Student: What chemical problem does this site pose for a binder?

Tutor: The target, a DUF3806 domain-containing protein from Prauserella shujinwangii, presents a largely helical surface where aromatic rings lie among hydroxyl groups and charges. A binder must cover the greasy parts without stranding polar groups away from water. All structures and binding effects here come from computation rather than measurement.

Student: The target's sequence is: MSAGDMASAMRDRAGSFVAAQAAAGRSFTWEPAEVSRLDGVIEAFVRAEPDSAAEHDMVMSMGSYLGELLVAQAGGRWSYDQESSAATVLLPNGLVAYPHNKVAKRLHHGGDHSLFSYFWYATTRQLLPGSASRDCA

The starting design, an 83-residue minibinder, is: MKELSDEEVDEKFEELLEELKEMAETGKFDEEKYASIIKKLFKLAERYPEIAAGKGKEIDRVLIKILASNKNFSDKFDEYFFR

Modelled complex:
């Protein structure tokens, strides 16, 4: 899949998140400030005791939405990691975000994986000069 | 952390932010102390994101100065947030 096809697929999946929230009576825009609401959405979702299919749908739709906001706010671009078979957002300083995996960790491991804190750090980190240490191990 | 009123949260943010501002202004870094302050600040922001958003640009300015001044901080924070 080309980079353009990946970006288009991720935008469509992010749109599914927005549509699902609208159907539930919650309006989401594409403004970066919306990230502050995502942890609360996850908490309510977990309390409703979703099945594994619902969890997968949330991970893919919200993860794509989070990734879209990283693209827009932090200057990232969608890419693909062959080793993990995952869509990624490559950030300008060289950090690689895995937004679907981050949503999955928030879902399963709780508030130590806050999506808001992750997004805040990721975007602010790009304002520093120079490249991230990749631990070129 | 027990539940705090909005005013208590605001005071906690201001206390932590003042400690960070002093570190940024003096340039005197005790790595363990200042890493602790930064972790407390981010944990508070994770818990109370609406109040944190109201302080966002000031926090960002101070954080950028600290992270730019010490690569060890930026490496540790990269590892923590991107884990």
């Amino acid at each position: 899949m080309s980079a353009g096809d990946m970006a288009s697929a991720m935008r469509d999946r992010a749109g599914s998140f927005v549509a699902a929230q609208a159907a539930a009576g919650r309006s989401f825009t594409w403004e970066p400030a919306e990230v502050s609401r995502l942890d609360g959405v996850i908490e309510a979702f977990v309390r409703a005791e979703p099945d594994s299919a619902a969890e997968h749908d949330m991970v893919m739709s919200m993860g794509s939405y989070l990734g879209e906001l990283l693209v827009a706010q932090a200057g990232g671009r969608w890419s693909y990691d062959q080793e993990s078979s995952a869509a990624t957002v490559l950030l300008p300083n060289g950090l690689v975000a895995y937004p679907h995996n981050k949503v999955a960790k928030r879902l399963h491991h709780g508030g130590d994986h806050s999506l808001f804190s992750y997004f805040w750090y990721a975007t602010t980190r790009q304002l520093l000069p120079g490249s991230a240490s990749r631990d070129c191990a | 952390m027990k539940e705090l009123s909005d005013e208590e949260v605001d005071e906690k943010f201001e206390e932590l932010l003042e400690e960070l501002k002093e570190m940024a202004e003096t340039g005197k870094f005790d790595e363990e102390k200042y890493a602790s302050i930064i972790k407390k600040l981010f944990k508070l922001a994770e818990r109370y994101p609406e109040i944190a958003a109201g302080k966002g640009k000031e926090i960002d300015r101070v954080l950028i100065k600290i992270l730019a001044s010490n690569k060890n901080f930026s490496d540790k924070f990269d590892e923590y947030f991107f884990r």

Tighter or looser binding after the binder edits A45R/D60E/F82L/R83Q?

Tutor: Looser, by prediction. In the starting design, our baseline, D60 hydrogen-bonds to the target's W120 and T124, while F82 nestles among target residues including L95, Y118 and Y121. A45 grazes target F116, and R83's backbone bonds to target K102 and K105. The variant has no reliable placement, so no single edit can be blamed.

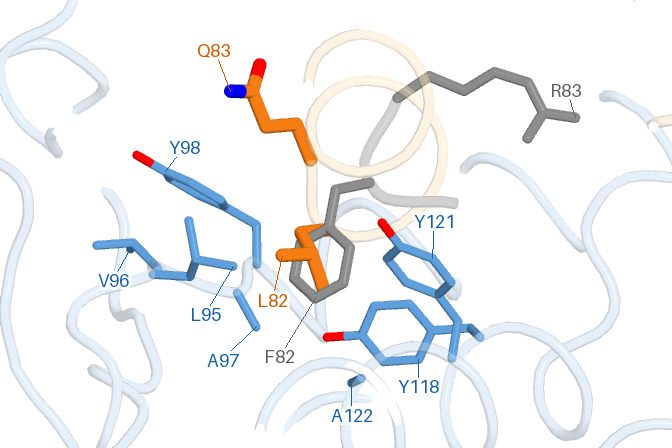
F82L and R83Q beside target L95, Y118 and Y121, with old side chains gray, new ones orange and target residues blue. Throughout, dashed lines are the polar contacts of just the one model drawn; only those that persist from model to model count as bonds in the text.

Student: Could E46D/P49D/I64T/F81I give the binder a tighter hold?

Tutor: No, a far looser hold is predicted, with no dependable pose. The baseline's I64 rests against target T124, L127 and L128, and F81 against target S117 and Y121. Shrinking both may sacrifice nonpolar coverage, though the changes at 46 and 49 could also matter.

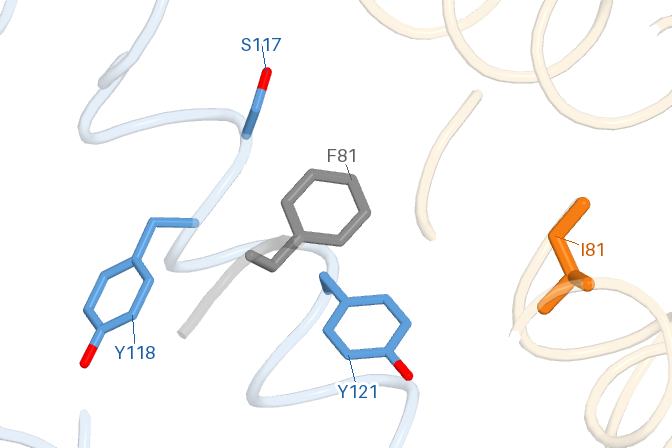
F81I, overlaid on the earlier pose, with target S117, Y118 and Y121.

Student: Verdict on K43R/E46K/P49A/Y80E?

Tutor: Strongly detrimental in the prediction, and the binder's position becomes uncertain. The old contacts hardly explain it: E46 only brushes target S114, Y80 brushes target D112, and the others have no lasting partner. A glutamate near D112 might be repelled, but that is conjecture.

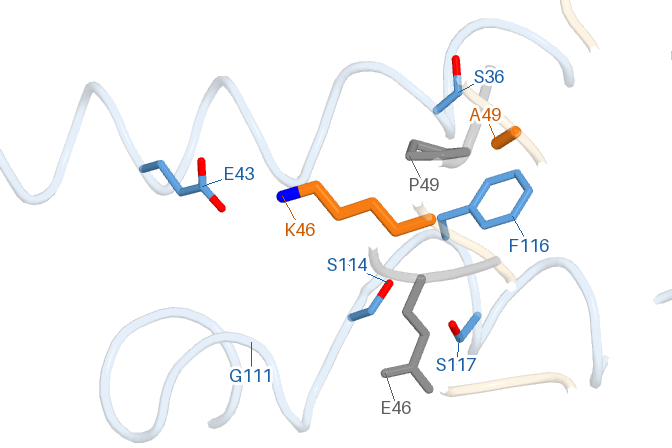
E46K and P49A with target S36, S114, F116 and S117.

Student: Is E46A/I64L/F77L/F82L predicted to bind less well than the baseline?

Tutor: No, better binding is predicted, and this becomes the baseline. L64 and L77 keep their predecessors' partners. L82, on the binder's fourth helix, touches less of the target than phenylalanine did but adds a backbone hydrogen bond to target Y98. A46 lies lightly by target F116 and S117, while binder F42 gains a backbone bond to S117. The surfaces may fit more closely, but the credit belongs to the whole set.

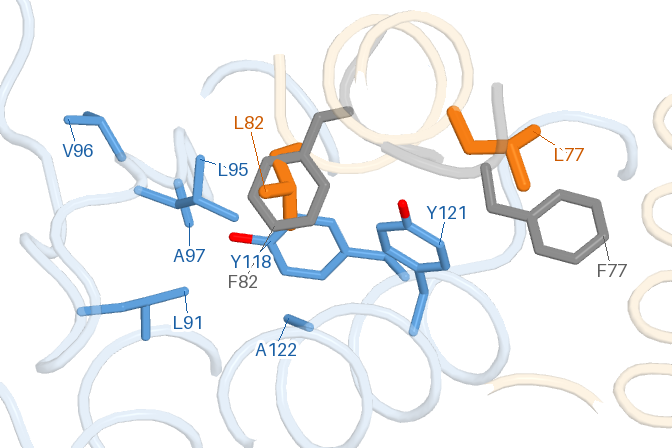
F82L and F77L with target L95, Y118, Y121 and A122.

Student: If A46Q were made, would binding suffer?

Tutor: Yes, it is predicted to suffer badly. Glutamine at this spot on the second helix loses alanine's light contact with target F116 and S117, and binder F42 loses its backbone bond to S117. A long polar side chain probably obstructs a close approach that a methyl group allows.

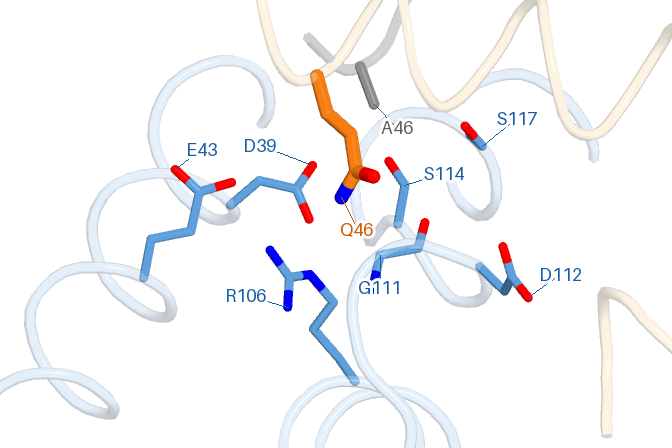
A46Q with target D39, S114 and S117.

Student: Does A68I/L77R/Y80F/F81Q favour binding or disfavour it?

Tutor: The modelling strongly disfavours it and finds no trustworthy pose. The baseline's L77 and F81 both lie against target Y121, so a charge and an amide there plausibly spoil a hydrophobic patch. Still, A68 touches target L128 and Y80 bonds to target K102 and D112, leaving other suspects.

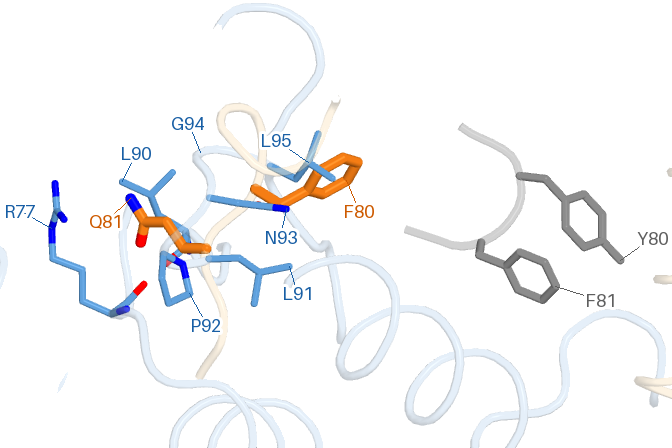
F81Q and Y80F, overlaid on the earlier pose, with target L91, P92 and L95.

Student: Tighter or looser after G56K?

Tutor: Much tighter, as computed, so it joins the baseline. Glycine, on the third helix, scarcely reaches target W120. Lysine lies against that ring and hydrogen-bonds to target T124. Its hydrocarbon stem can cover an aromatic surface while its tip finds a polar partner, which likely explains the gain. Replacing glycine may also steady the helix.

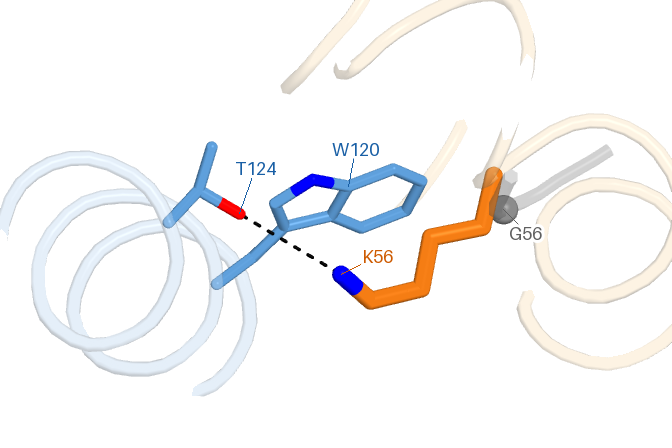
G56K with target W120 and T124.

Student: Could F42V/A46T/K71N/R83Y strengthen the hold?

Tutor: No, the expected hold is far looser, without a credible pose. The baseline's F42 spans target S117, W120 and Y121, a reach valine probably lacks. Threonine may crowd the spot where A46 meets target F116, and R83's contacts with target Y98 are also at stake. These effects can't be separated.

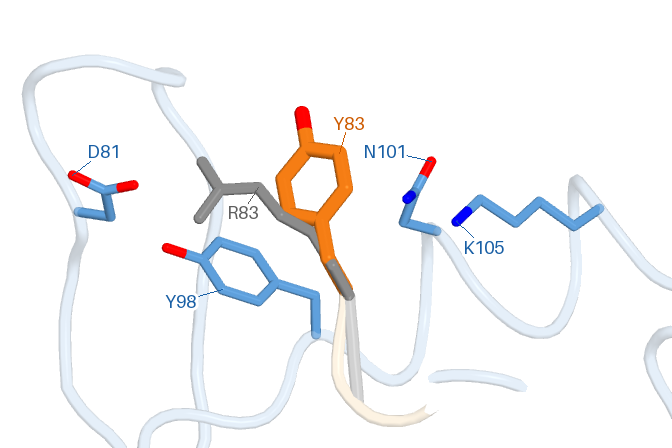
R83Y with target Y98, N101 and K105.

Student: What's the verdict on F42Y?

Tutor: Detrimental, the prediction says. Tyrosine still meets target S117 and W120, but loses the contact with Y121 and the backbone bond to S117. The salt bridge from binder K43 to target D112 also goes. The extra hydroxyl seems to keep the ring from seating as phenylalanine does.

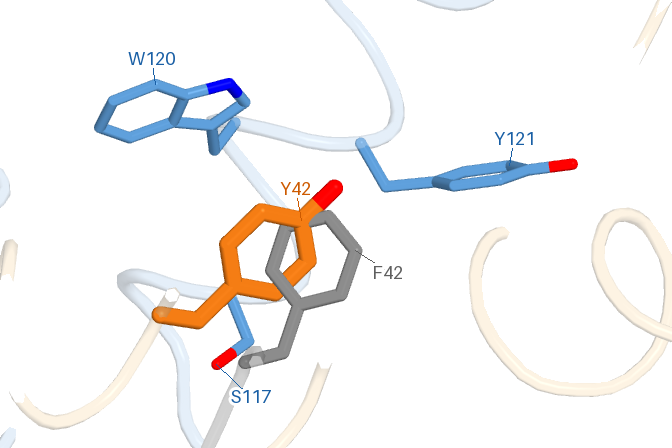
F42Y with target S117, W120 and Y121.

Student: Is weaker binding expected from N72K?

Tutor: No, comparable binding is expected, and the baseline keeps N72. Neither side chain makes lasting contact with the target from this part of the fourth helix, so the added charge apparently finds nothing to pair with.

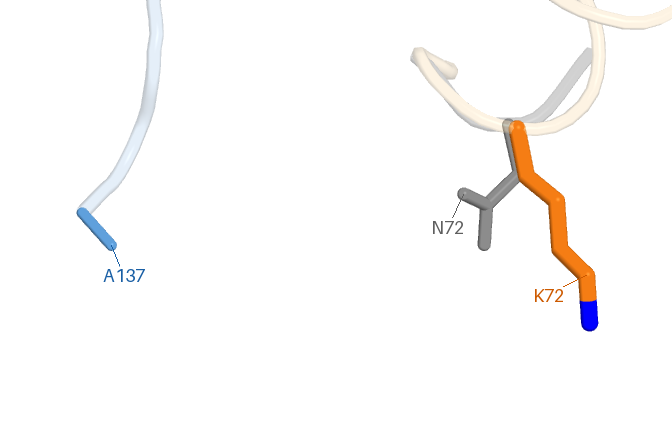
N72K with target A137.

Student: Would binding suffer with F42D?

Tutor: Yes, severely, according to the prediction. Aspartate hydrogen-bonds to target S114 and S117 and touches F116, but abandons W120 and Y121 and brings its negative charge near target D39. New hydrogen bonds apparently cannot repay the lost aromatic packing and the repulsion. Together with the tyrosine result, this suggests the position wants a wholly nonpolar ring.

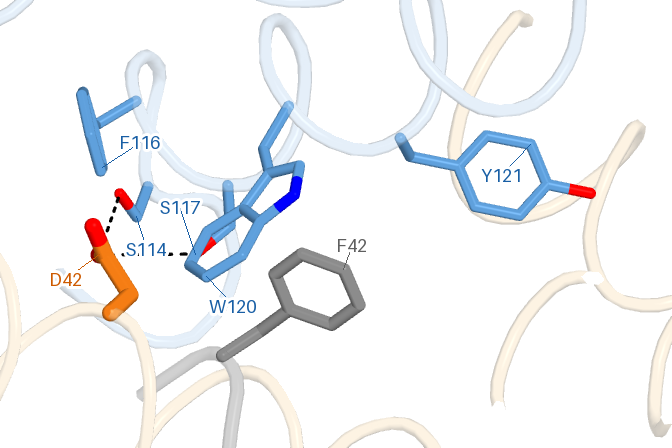
F42D with target S114, S117, W120 and Y121.

Student: Does I59R/F81Y/L82M/R83L favour binding?

Tutor: It is computed to disfavour binding heavily, leaving the pose unresolved. In the baseline, I59 leans on target W120, F81 and L82 on target Y121, and R83 bonds to target Y98. Introducing a charge and a hydroxyl into the nonpolar contacts could be costly, though neither is tested alone.

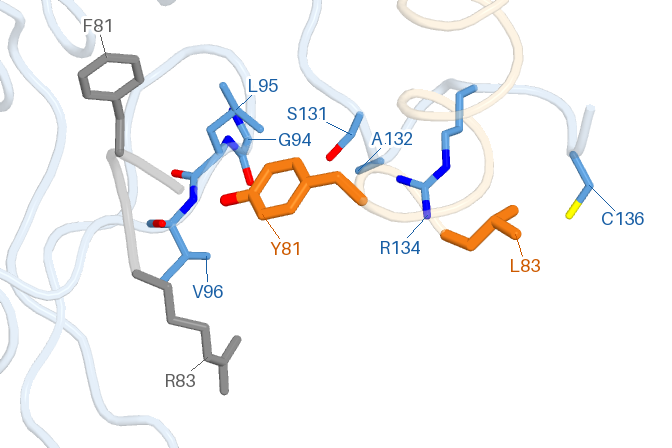
R83L and F81Y, overlaid on the earlier pose, with target L95, V96 and R134.

Student: Tighter or looser with K21E/E25K/L67A/D75K?

Tutor: Predicted to be looser. Binder positions 21 and 25, on the first helix, have no steady target contact before or after. L67A gives up target Y121 and touches R125 instead, while D75K loses a salt bridge to target R134 and gains no partner. Either loss could contribute.

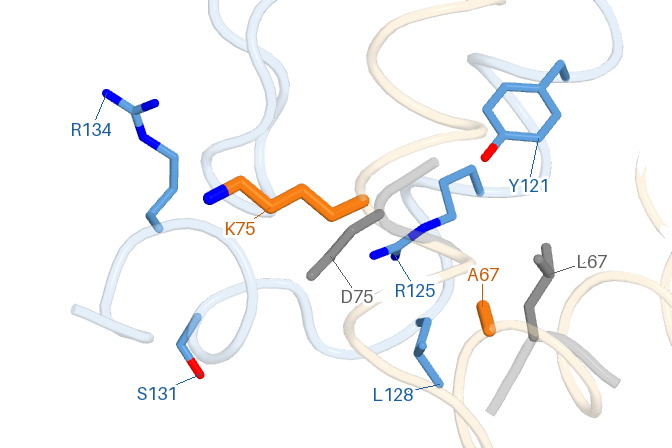
L67A and D75K with target Y121, R125 and R134.

Student: Could L63T tighten the hold?

Tutor: No, the modelled hold stays similar, so L63 remains. Threonine, on the third helix, settles against target T124, which leucine only skims in the baseline. Binder K56 gains a hydrogen bond to target T123, but binder K43 loses its salt bridge and F42 its backbone bond. The gains and losses may simply cancel.

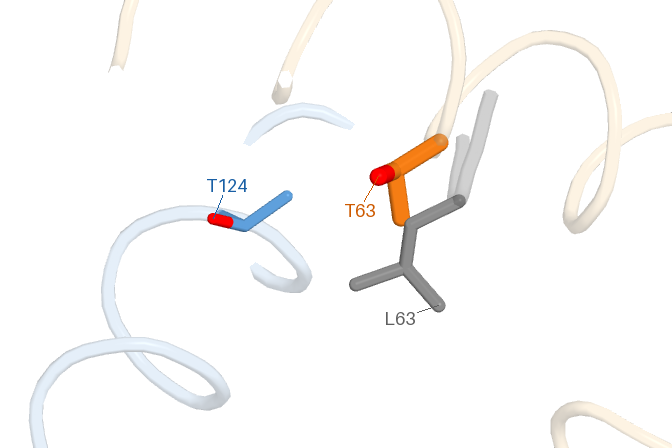
L63T with target T124.

Student: And the verdict on L16I/A45G/D75R/R83N?

Tutor: Beneficial by prediction, giving a new baseline. R75 trades aspartate's salt bridge with target R134 for one with target D135. Either charge can evidently find a partner here, though lysine found none in the earlier step. The terminal N83 leaves target Y98 and bonds through its backbone to target K102 and K105, while binder L82 gains contact with target Y118. G45 touches target W120 less than alanine did, and I16 is off the interface. No edit can claim the gain alone.

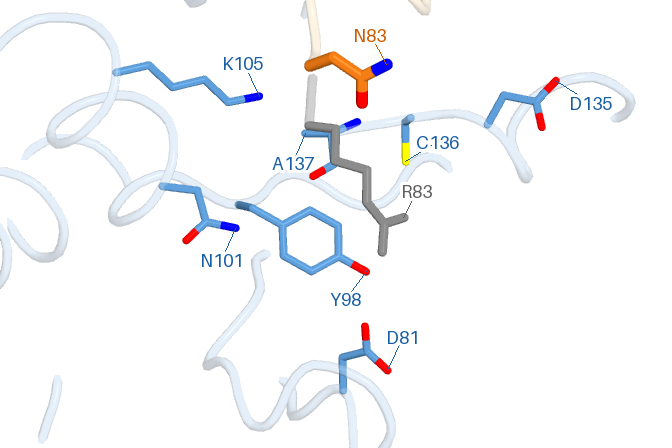
R83N with target Y98, N101 and K105.

Student: Would Y80W be expected to bind less well than the baseline?

Tutor: Yes, weaker binding is predicted, so Y80 stays. Tyrosine, near the end of the fourth helix, only brushes target K102 and D112, whereas tryptophan presses against D112. A bulky ring may shield that carboxylate from water without compensating it, so more contact need not help.

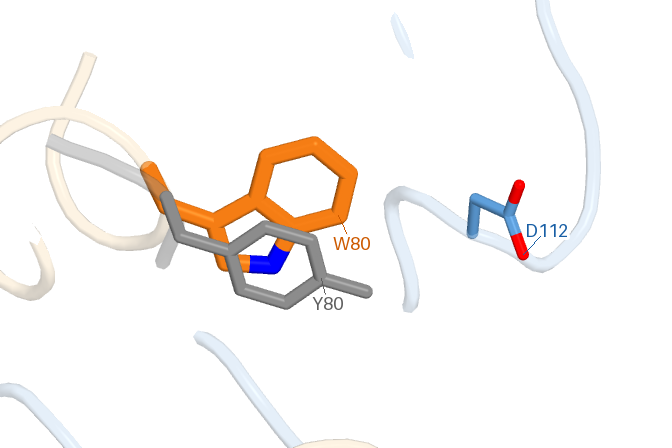
Y80W with target D112.

Student: Which design comes out best overall?

Tutor: The one carrying L16I/A45G/E46A/G56K/I64L/D75R/F77L/F82L/R83N. It has a confidently modelled interface and is predicted to bind far better than the start.

Its sequence is: MKELSDEEVDEKFEEILEELKEMAETGKFDEEKYASIIKKLFKLGARYPEIAAGKKKEIDRVLLKILASNKNFSRKLDEYFLN

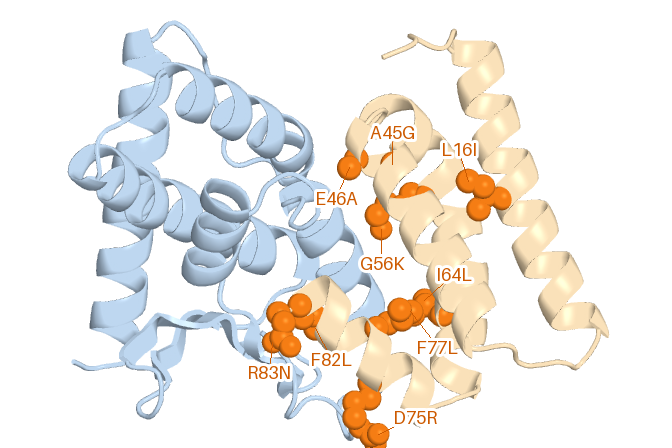
The final complex, with the target pale blue, the binder pale orange and side chains that differ from the start as orange spheres.

Student: So what does this target want from a binder?

Tutor: The predictions favour nonpolar coverage of the target's W120 and Y121. Single edits give the clearest guidance for the binder: phenylalanine at 42 across both rings, a small alanine at 46 beside target F116, and lysine at 56 along W120.

Less directly, they favour hydrophobic side chains at binder 59 against W120, at 67, 77, 81 and 82 around Y121, and at 64 against target L127 and L128. Polar partners complete the modelled interface: binder D60 with target W120 and T124, binder D78 with target Y121 and R125, binder R75 with target D135, and the binder's terminal backbone with target K102 and K105.

They argue against a hydroxyl or negative charge at binder 42, glutamine at 46 and tryptophan at 80. Making the contacts around Y121 smaller or more polar looks risky too, though that evidence comes from combined edits, and the successful set with leucines at 77 and 82 shows that some shrinking is tolerated.